Shaping a minibinder for an SprT-like domain-containing protein

An isoleucine juts from a helix of our target, an SprT-like domain-containing protein, offering a greasy knob at a site rich in charged side chains. Facing it is a 92-residue minibinder that makes contact through its first and third helices. Every structure and every effect on binding here is computed rather than measured.

The target: MNIPAKFNLMGQTIEVEYLKGLRVETDGVGEAAYGLNKIRIQENAEGNPRTREAIEETFCHELVHWILKMMEENNLRIDERFVGIFSGLLHQALSTFSWD

The starting binder: SEEAFVEFERAAEALLVAAEILKERIRRARRTGAPTEEELEEMVRRFAHLVARFRELAAQVQAQPQPERYRREITRLRRKIERRLERLRELL

Folding the sequences together gives this model.
């Protein structure tokens, strides 16, 4: 699937940023950085190998966090089981779209 | 309560933004010489003071009964803030 450089939700522009050291700095491979208007993603780097599919799945995971934030659905937003299942299925759908 | 959690999360988000700004200032100073090392050390000390105040807030919120997912998120945010302070000190 294609990952955008930026997109809009509720009139706010959200940028997608790739970092070589996100895991070292945050102890995670993705971040919905609400105060920065960003999705931050650990790129494939020495010591932190990542497939394209893993990067795509991370993007979907953080996008779901952002959508739930904008909906003010705090209980679902902090429920990583829900976000994980939903974003995994979202990634499957988006990565298998076919146009004829 | 959800109200107490939202207030706590807002404080954590403000600290995460401040940490990111400070990280970029430290990295820029290595290239340009400004801010000075002394100025950067003072900024990190001020950030550490804010983290100390945040720890007090966290203790107050965690002393209240709350659902397990809120407890987990509070713990996660605390760890994230402590990690950012540790990384800033190492970068300095």
């Amino acid at each position: 699937m294609n990952i955008p450089a930026k997109f809009n939700l509720m009139g706010q522009t959200i940028e997608v940023e790739y970092l070589k050291g996100l895991r070292v700095e945050t102890d995670g491979v993705g971040e919905a950085a609400y105060g920065l208007n960003k999705i931050r993603i650990q790129e494939n780097a020495e010591g932190n190998p990542r497939t394209r599919e893993a990067i795509e799945e991370t993007f979907c995971h953080e996008l779901v966090h952002w959508i739930l934030k904008m909906m003010e659905e705090n209980n679902l937003r902090i429920d990583e089981r829900f976000v994980g299942i939903f974003s995994g299925l979202l990634h499957q759908a988006l990565s298998t779209f076919s146009w004829d | 309560s959800e109200e107490a959690f939202v207030e706590f999360e807002r404080a954590a988000e403000a600290l995460l933004v401040a940490a990111e700004i400070l990280k970029e200032r430290i990295r820029r100073a290595r290239r340009t010489g400004a801010p000075t090392e002394e100025e950067l050390e003072e900024m990190v000390r001020r950030f550490a003071h804010l983290v100390a105040r945040f720890r007090e807030l966290a203790a107050q919120v965690q002393a209240q009964p709350q659902p397990e997912r809120y407890r987990r998120e509070i713990t996660r945010l605390r760890r994230k803030i402590e990690r950012r302070l540790e990384r800033l000190r190492e970068l300095l």

Mutations always belong to the binder, and the residues they touch belong to the target. Each candidate is compared with the parent sequence, the best design so far.

We begin with E2H+E20Q+R87M. Binder Glu2 hydrogen-bonds to target Asn74, Glu20 pairs with target Arg40 but lies near the like-charged Glu25, and Arg87 grazes target Val24. Could you tell me whether affinity improves?

Prediction: No, it drops. Gln20 rests on Leu36 and Met87 on Glu25, while His2 finds no steady partner. The lost hydrogen bond and salt bridge may outweigh the new packing.

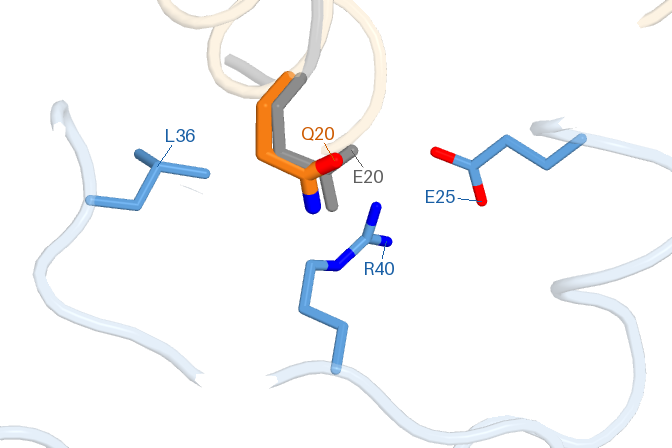
E20Q beside target Glu25, Leu36 and Arg40, with the old side chain gray, the new one orange and target residues blue. Throughout, dashed lines are the polar contacts of just the one model drawn; the text goes by what most predictions agree on, which may be fewer bonds.

E20R+K80E reverses two charges: Glu20, which pairs with target Arg40, and Lys80, which pairs with target Glu31. Does this candidate retain less affinity than the parent sequence?

Prediction: Yes, far less. No reliable bound arrangement emerges, plausibly because both attractions become repulsions.

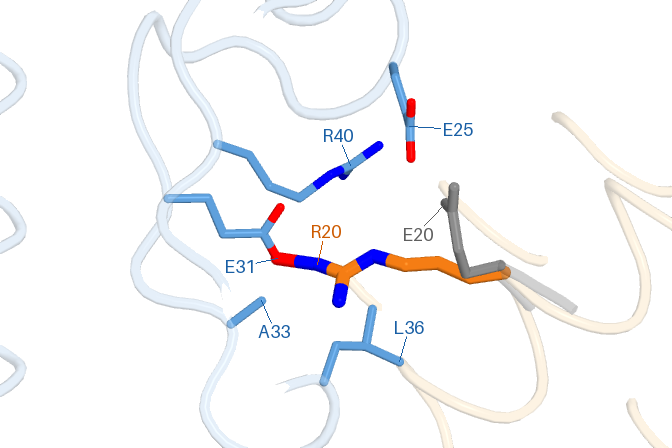
E20R with target Glu25, Glu31, Ala33, Leu36 and Arg40.

R69V shortens a third-helix arginine that leans on target Ile78. Is it affinity-enhancing, affinity-reducing or neutral?

Prediction: Neutral, or nearly so. Val69 touches Ile78 and Asp79, while binder Glu2 loses its hydrogen bond. Packing here apparently needs no positive charge. The parent sequence stands.

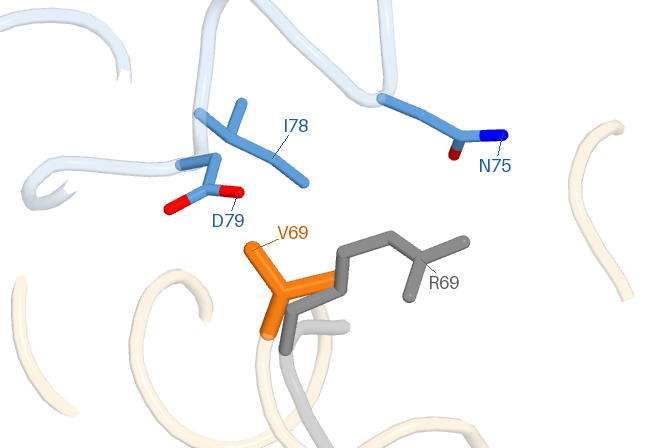
R69V with target Asn75, Ile78 and Asp79.

Consider V6L+L57A+R69V. Val6 brushes target Asn74, Leu57 on the second helix has no steady target contact, and Arg69 lies against Ile78. True or false: this candidate would outperform the parent sequence?

Prediction: True, and it becomes the parent sequence. Leu6 lightly touches Asn74 and Arg77, Val69 meets Ile78 and Asp79, and Ala57 stays off the interface. Since R69V alone changes little, the gain probably involves one or both of the others, though the contacts hardly explain it.

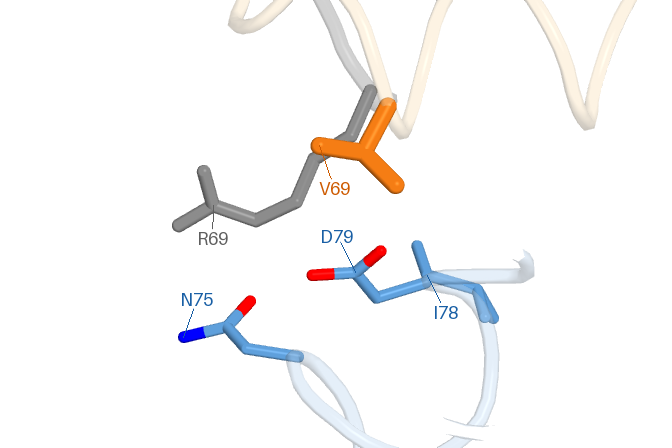
R69V with target Asn75, Ile78 and Asp79.

In V69R+Y70R+I81V, Val69 starts against target Ile78 and Asp79, Tyr70 hydrogen-bonds to Asn75 and leans on Ile78, and Ile81 has no steady partner. In which direction is binding pushed?

Prediction: Downward. Arg69 keeps the packing and Val81 stays clear, but Arg70 only skims Asn75 and Ile78. Binder Glu20 and Arg27 lose their salt bridges, so the adjacent arginines may unsettle the wider fit.

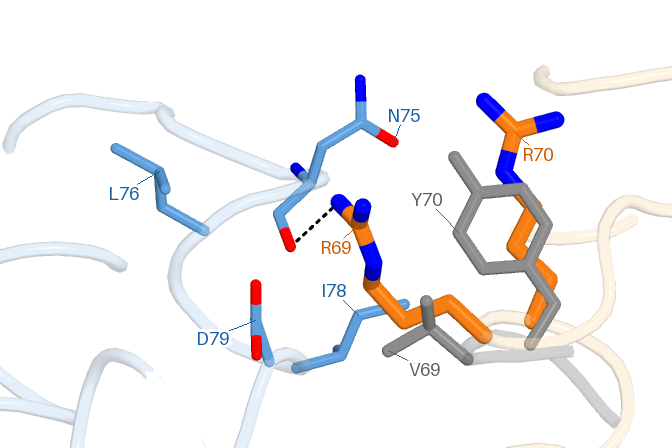
V69R+Y70R with target Asn75, Leu76, Ile78 and Asp79.

V17Y+R27D alters Val17, nestled against target Gly35 and Leu36, and Arg27, paired with target Glu25. Your verdict: tighter, looser or the same?

Prediction: Looser. Tyr17 keeps Leu36 but leaves Gly35, and Asp27 on the binder has no steady partner. A ring may be too bulky beside the glycine, though the lost salt bridge could also matter.

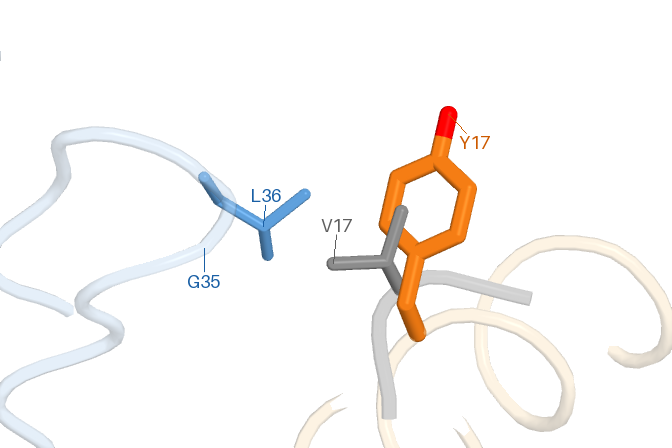
V17Y with target Gly35 and Leu36.

L6F enlarges the leucine that brushes target Asn74 and Arg77. Would you say affinity improves?

Prediction: No, it drops sharply. Phe6 presses on Asn74, binder Arg27 loses its salt bridge, and binder Arg84 gains contacts with Glu25 and Glu31. These distant changes suggest that the rigid ring shifts the binder's seating.

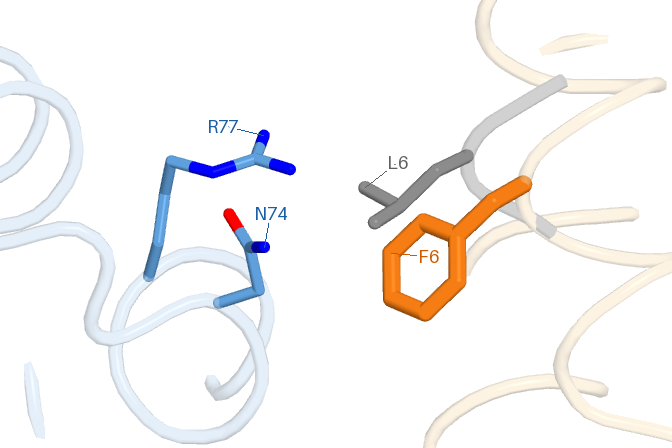
L6F with target Asn74 and Arg77.

Take E2Q+E20D+K80E. Glu2 hydrogen-bonds to target Asn74, Glu20 touches Leu36 and pairs with Arg40 near Glu25, and Lys80 pairs with Glu31. Does the candidate retain less affinity?

Prediction: Yes, it retains less. Asp20 preserves the Leu36 and Arg40 contacts, but Gln2 only grazes Asn74 and Asn75, and binder Glu80 faces the like-charged Glu31. That repulsion is a plausible cost, even with new salt bridges from binder Arg83 and Arg84.

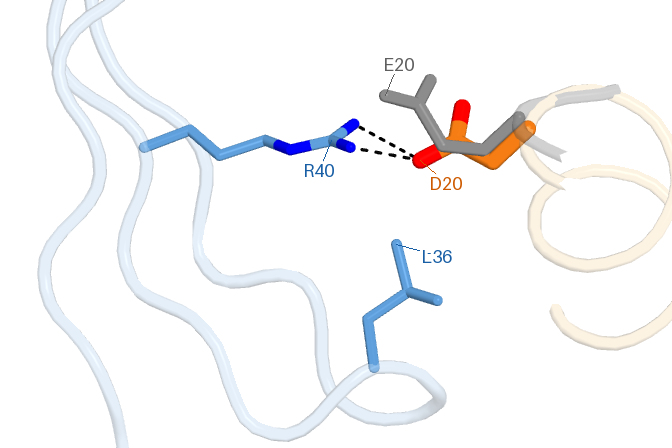
E20D with target Leu36 and Arg40.

E20V+K80E+R83Q replaces the partners of target Arg40 and Glu31, along with Arg83, which hydrogen-bonds to the backbone of target Val24 and rests on Thr26. Enhancing, reducing or neutral?

Prediction: Strongly affinity-reducing. Val20 retains only Leu36, Glu80 again confronts Glu31, and Gln83 merely skims Glu25, Thr26 and Asp27. Making the third helix more negative probably suits this acidic stretch poorly, although K80E never appears alone.

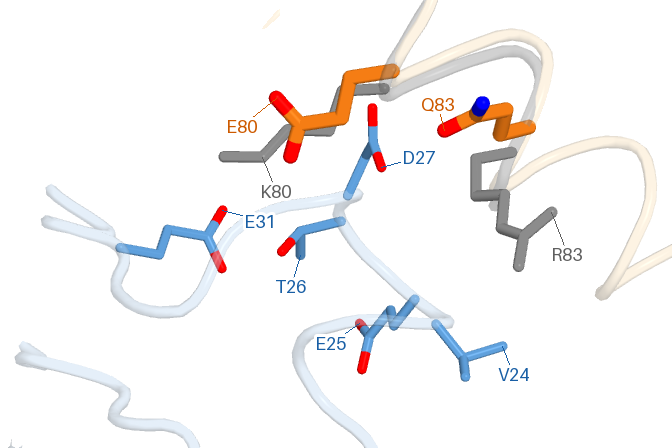
R83Q+K80E with target Val24, Glu25, Thr26, Asp27 and Glu31.

In Q62L+Y70I+T75E, only Tyr70 starts with steady contacts, to target Asn75 and Ile78. True or false: the candidate would outperform the parent sequence?

Prediction: False, the two would roughly tie, so the parent sequence stays. Ile70 just reaches Ile78, while Leu62 and Glu75 remain off the interface. The tyrosine's hydrogen bond seems dispensable.

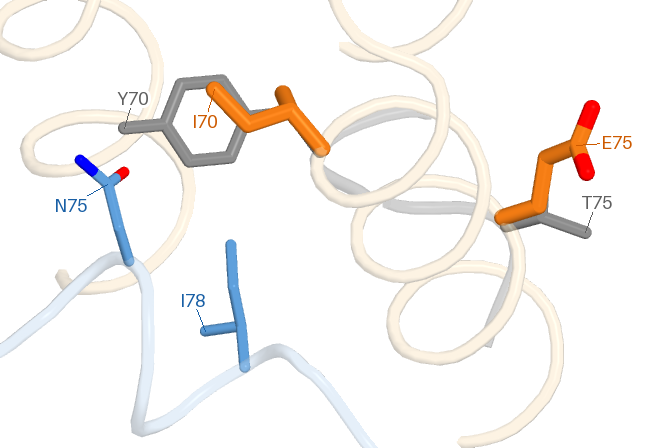
Y70I+T75E with target Asn75 and Ile78.

F5Y+R79H changes Phe5, which lies on target Ile78, and Arg79, which has no steady partner. Which way does binding move?

Prediction: It stays about where it is, and neither mutation is kept. Tyr5 still covers Ile78, and His79 brushes target Asp27. The preserved ring presumably does the same job.

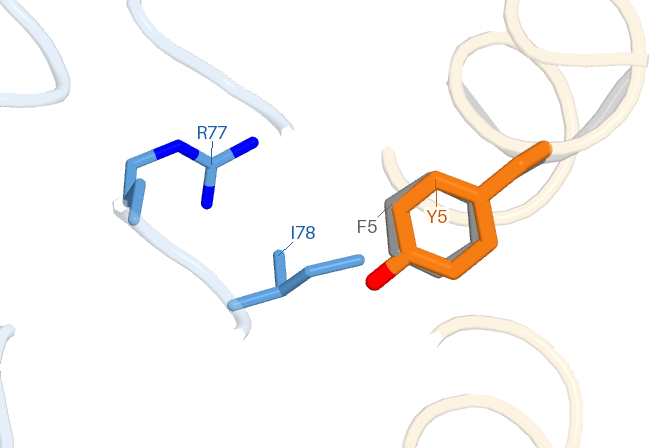
F5Y with target Arg77 and Ile78.

E73P puts proline into the third helix, where Glu73 lies against target Ile78. Tighter, looser or the same?

Prediction: Looser. Pro73 still touches Ile78, but binder Val69 leaves Asp79, and the salt bridges of binder Glu20 and Arg27 vanish. Proline cannot donate a backbone hydrogen bond and likely distorts the helix.

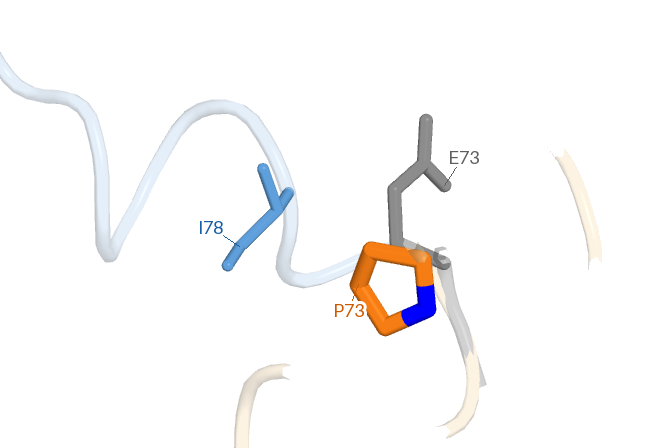
E73P with target Ile78.

Y70M+R87Y replaces Tyr70, in contact with target Asn75 and Ile78, and Arg87, now resting on target Val24 and Glu25. Can you tell me whether affinity improves?

Prediction: Yes, it improves, and this becomes the parent sequence. Met70 only grazes Asn75 and Ile78, Tyr87 lies across Val24 and Glu25, and binder Arg83 reaches target Asp27, though binder Arg27 loses its salt bridge. A broad ring may cover Val24 better than a flexible arginine, but the credit cannot be divided.

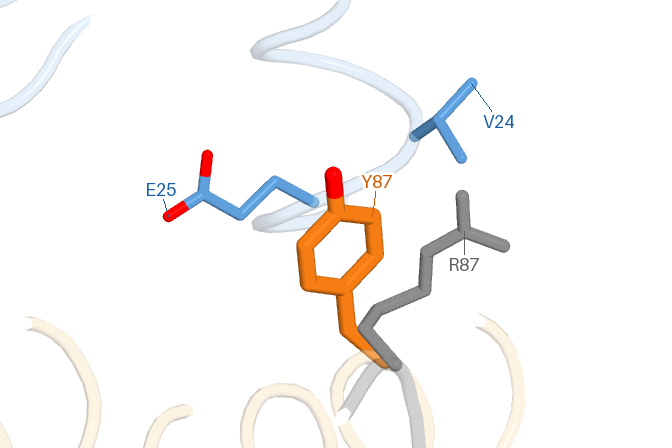
R87Y with target Val24 and Glu25.

Now F5I+R84Y+Y87N. Phe5 covers target Ile78, Arg84 touches Glu25 near the like-charged Arg40, and Tyr87 covers Val24 and Glu25. Is less affinity retained?

Prediction: Yes, much less. Tyr84 meets Thr26 and hydrogen-bonds to Glu31, and Asn87 bonds to the backbone of Glu25, but it leaves Val24, and Ile5 loses Ile78. The new hydrogen bonds apparently cannot replace aromatic packing at both ends of the site.

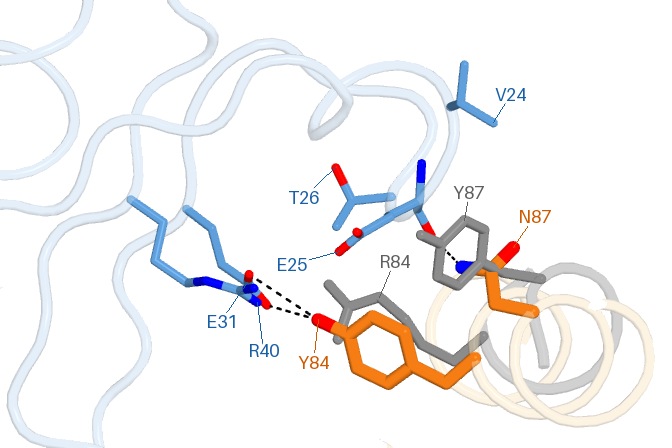
R84Y+Y87N with target Val24, Glu25, Thr26, Glu31 and Arg40.

E20T changes a glutamate that, in this parent sequence, touches target Leu36 and lies near Glu25 without pairing with Arg40. How would you classify it?

Prediction: Affinity-enhancing, so it is carried forward. Thr20 keeps Leu36, binder Glu13 gains a hydrogen bond to the backbone of Tyr34, and binder Lys23 settles against Glu25. Relief of repulsion may let the helix sit closer. Glutamine and valine also remove the charge, but they came with other mutations and in earlier parents, where a salt bridge was at stake.

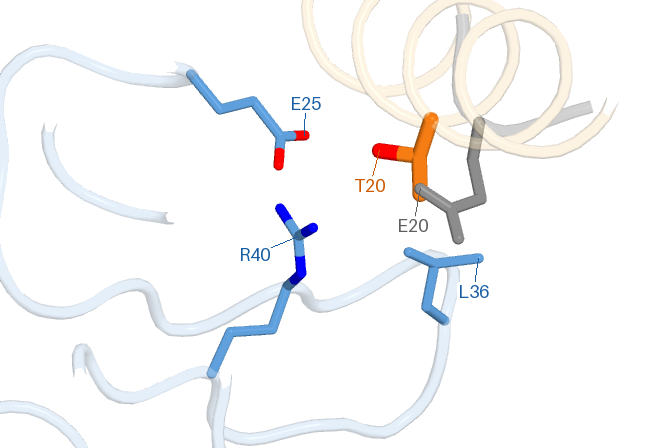
E20T with target Glu25, Leu36 and Arg40.

In E13R+T20S+K23E, Glu13 starts hydrogen-bonded to the backbone of target Tyr34 and Gly35, Thr20 touches Leu36, and Lys23 pairs with Glu25 near Arg40. True or false: this would outperform the parent sequence?

Prediction: False, it would underperform by a wide margin. No trustworthy complex emerges. Arginine probably cannot reproduce the glutamate's backbone bonds, and Glu23 would repel Glu25, but the individual costs are unknown.

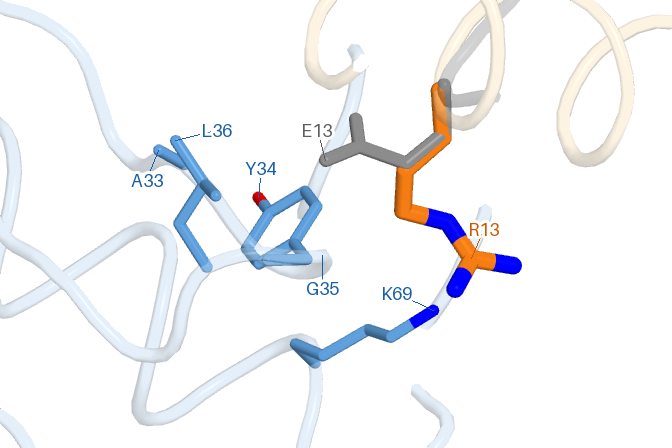
E13R, laid onto the earlier design's pose, with target Ala33, Tyr34, Gly35, Leu36 and Lys69.

The best design therefore carries V6L+E20T+L57A+R69V+Y70M+R87Y. It is predicted to bind far better than the starting binder, with a confidently modelled interface.

Its sequence: SEEAFLEFERAAEALLVAATILKERIRRARRTGAPTEEELEEMVRRFAHLVARFREAAAQVQAQPQPEVMRREITRLRRKIERRLEYLRELL

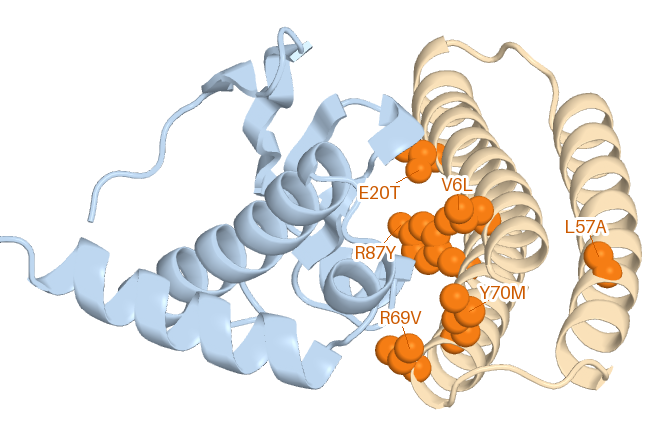
The whole final complex, with the target pale blue, the binder pale orange and side chains that differ from the start as orange spheres.

So what does this target want? The predictions favor aromatic cover at both ends of the site, with phenylalanine or tyrosine at binder position 5 on target Ile78, and Tyr87 on target Val24 and Glu25. Binder Val69 and Glu73 also surround Ile78, while position 70 can do without a hydrogen bond. Along the first helix, they favor Leu6 by target Asn74, Glu9 paired with Arg77, Glu13 on the backbone of Tyr34 and Gly35, and compact Val17 and Thr20 against Leu36.

They also favor positive binder side chains opposite the target's acids: Lys23 with Glu25, Arg76 with Glu80, Arg83 with Asp27 and Arg84 with Glu31. They most clearly disfavor phenylalanine at binder position 6 and proline at 73. On the weaker evidence of combined mutations, they also disfavor tyrosine at 17, arginine at 13, 20 or 70, and acids at 23, 27 or 80.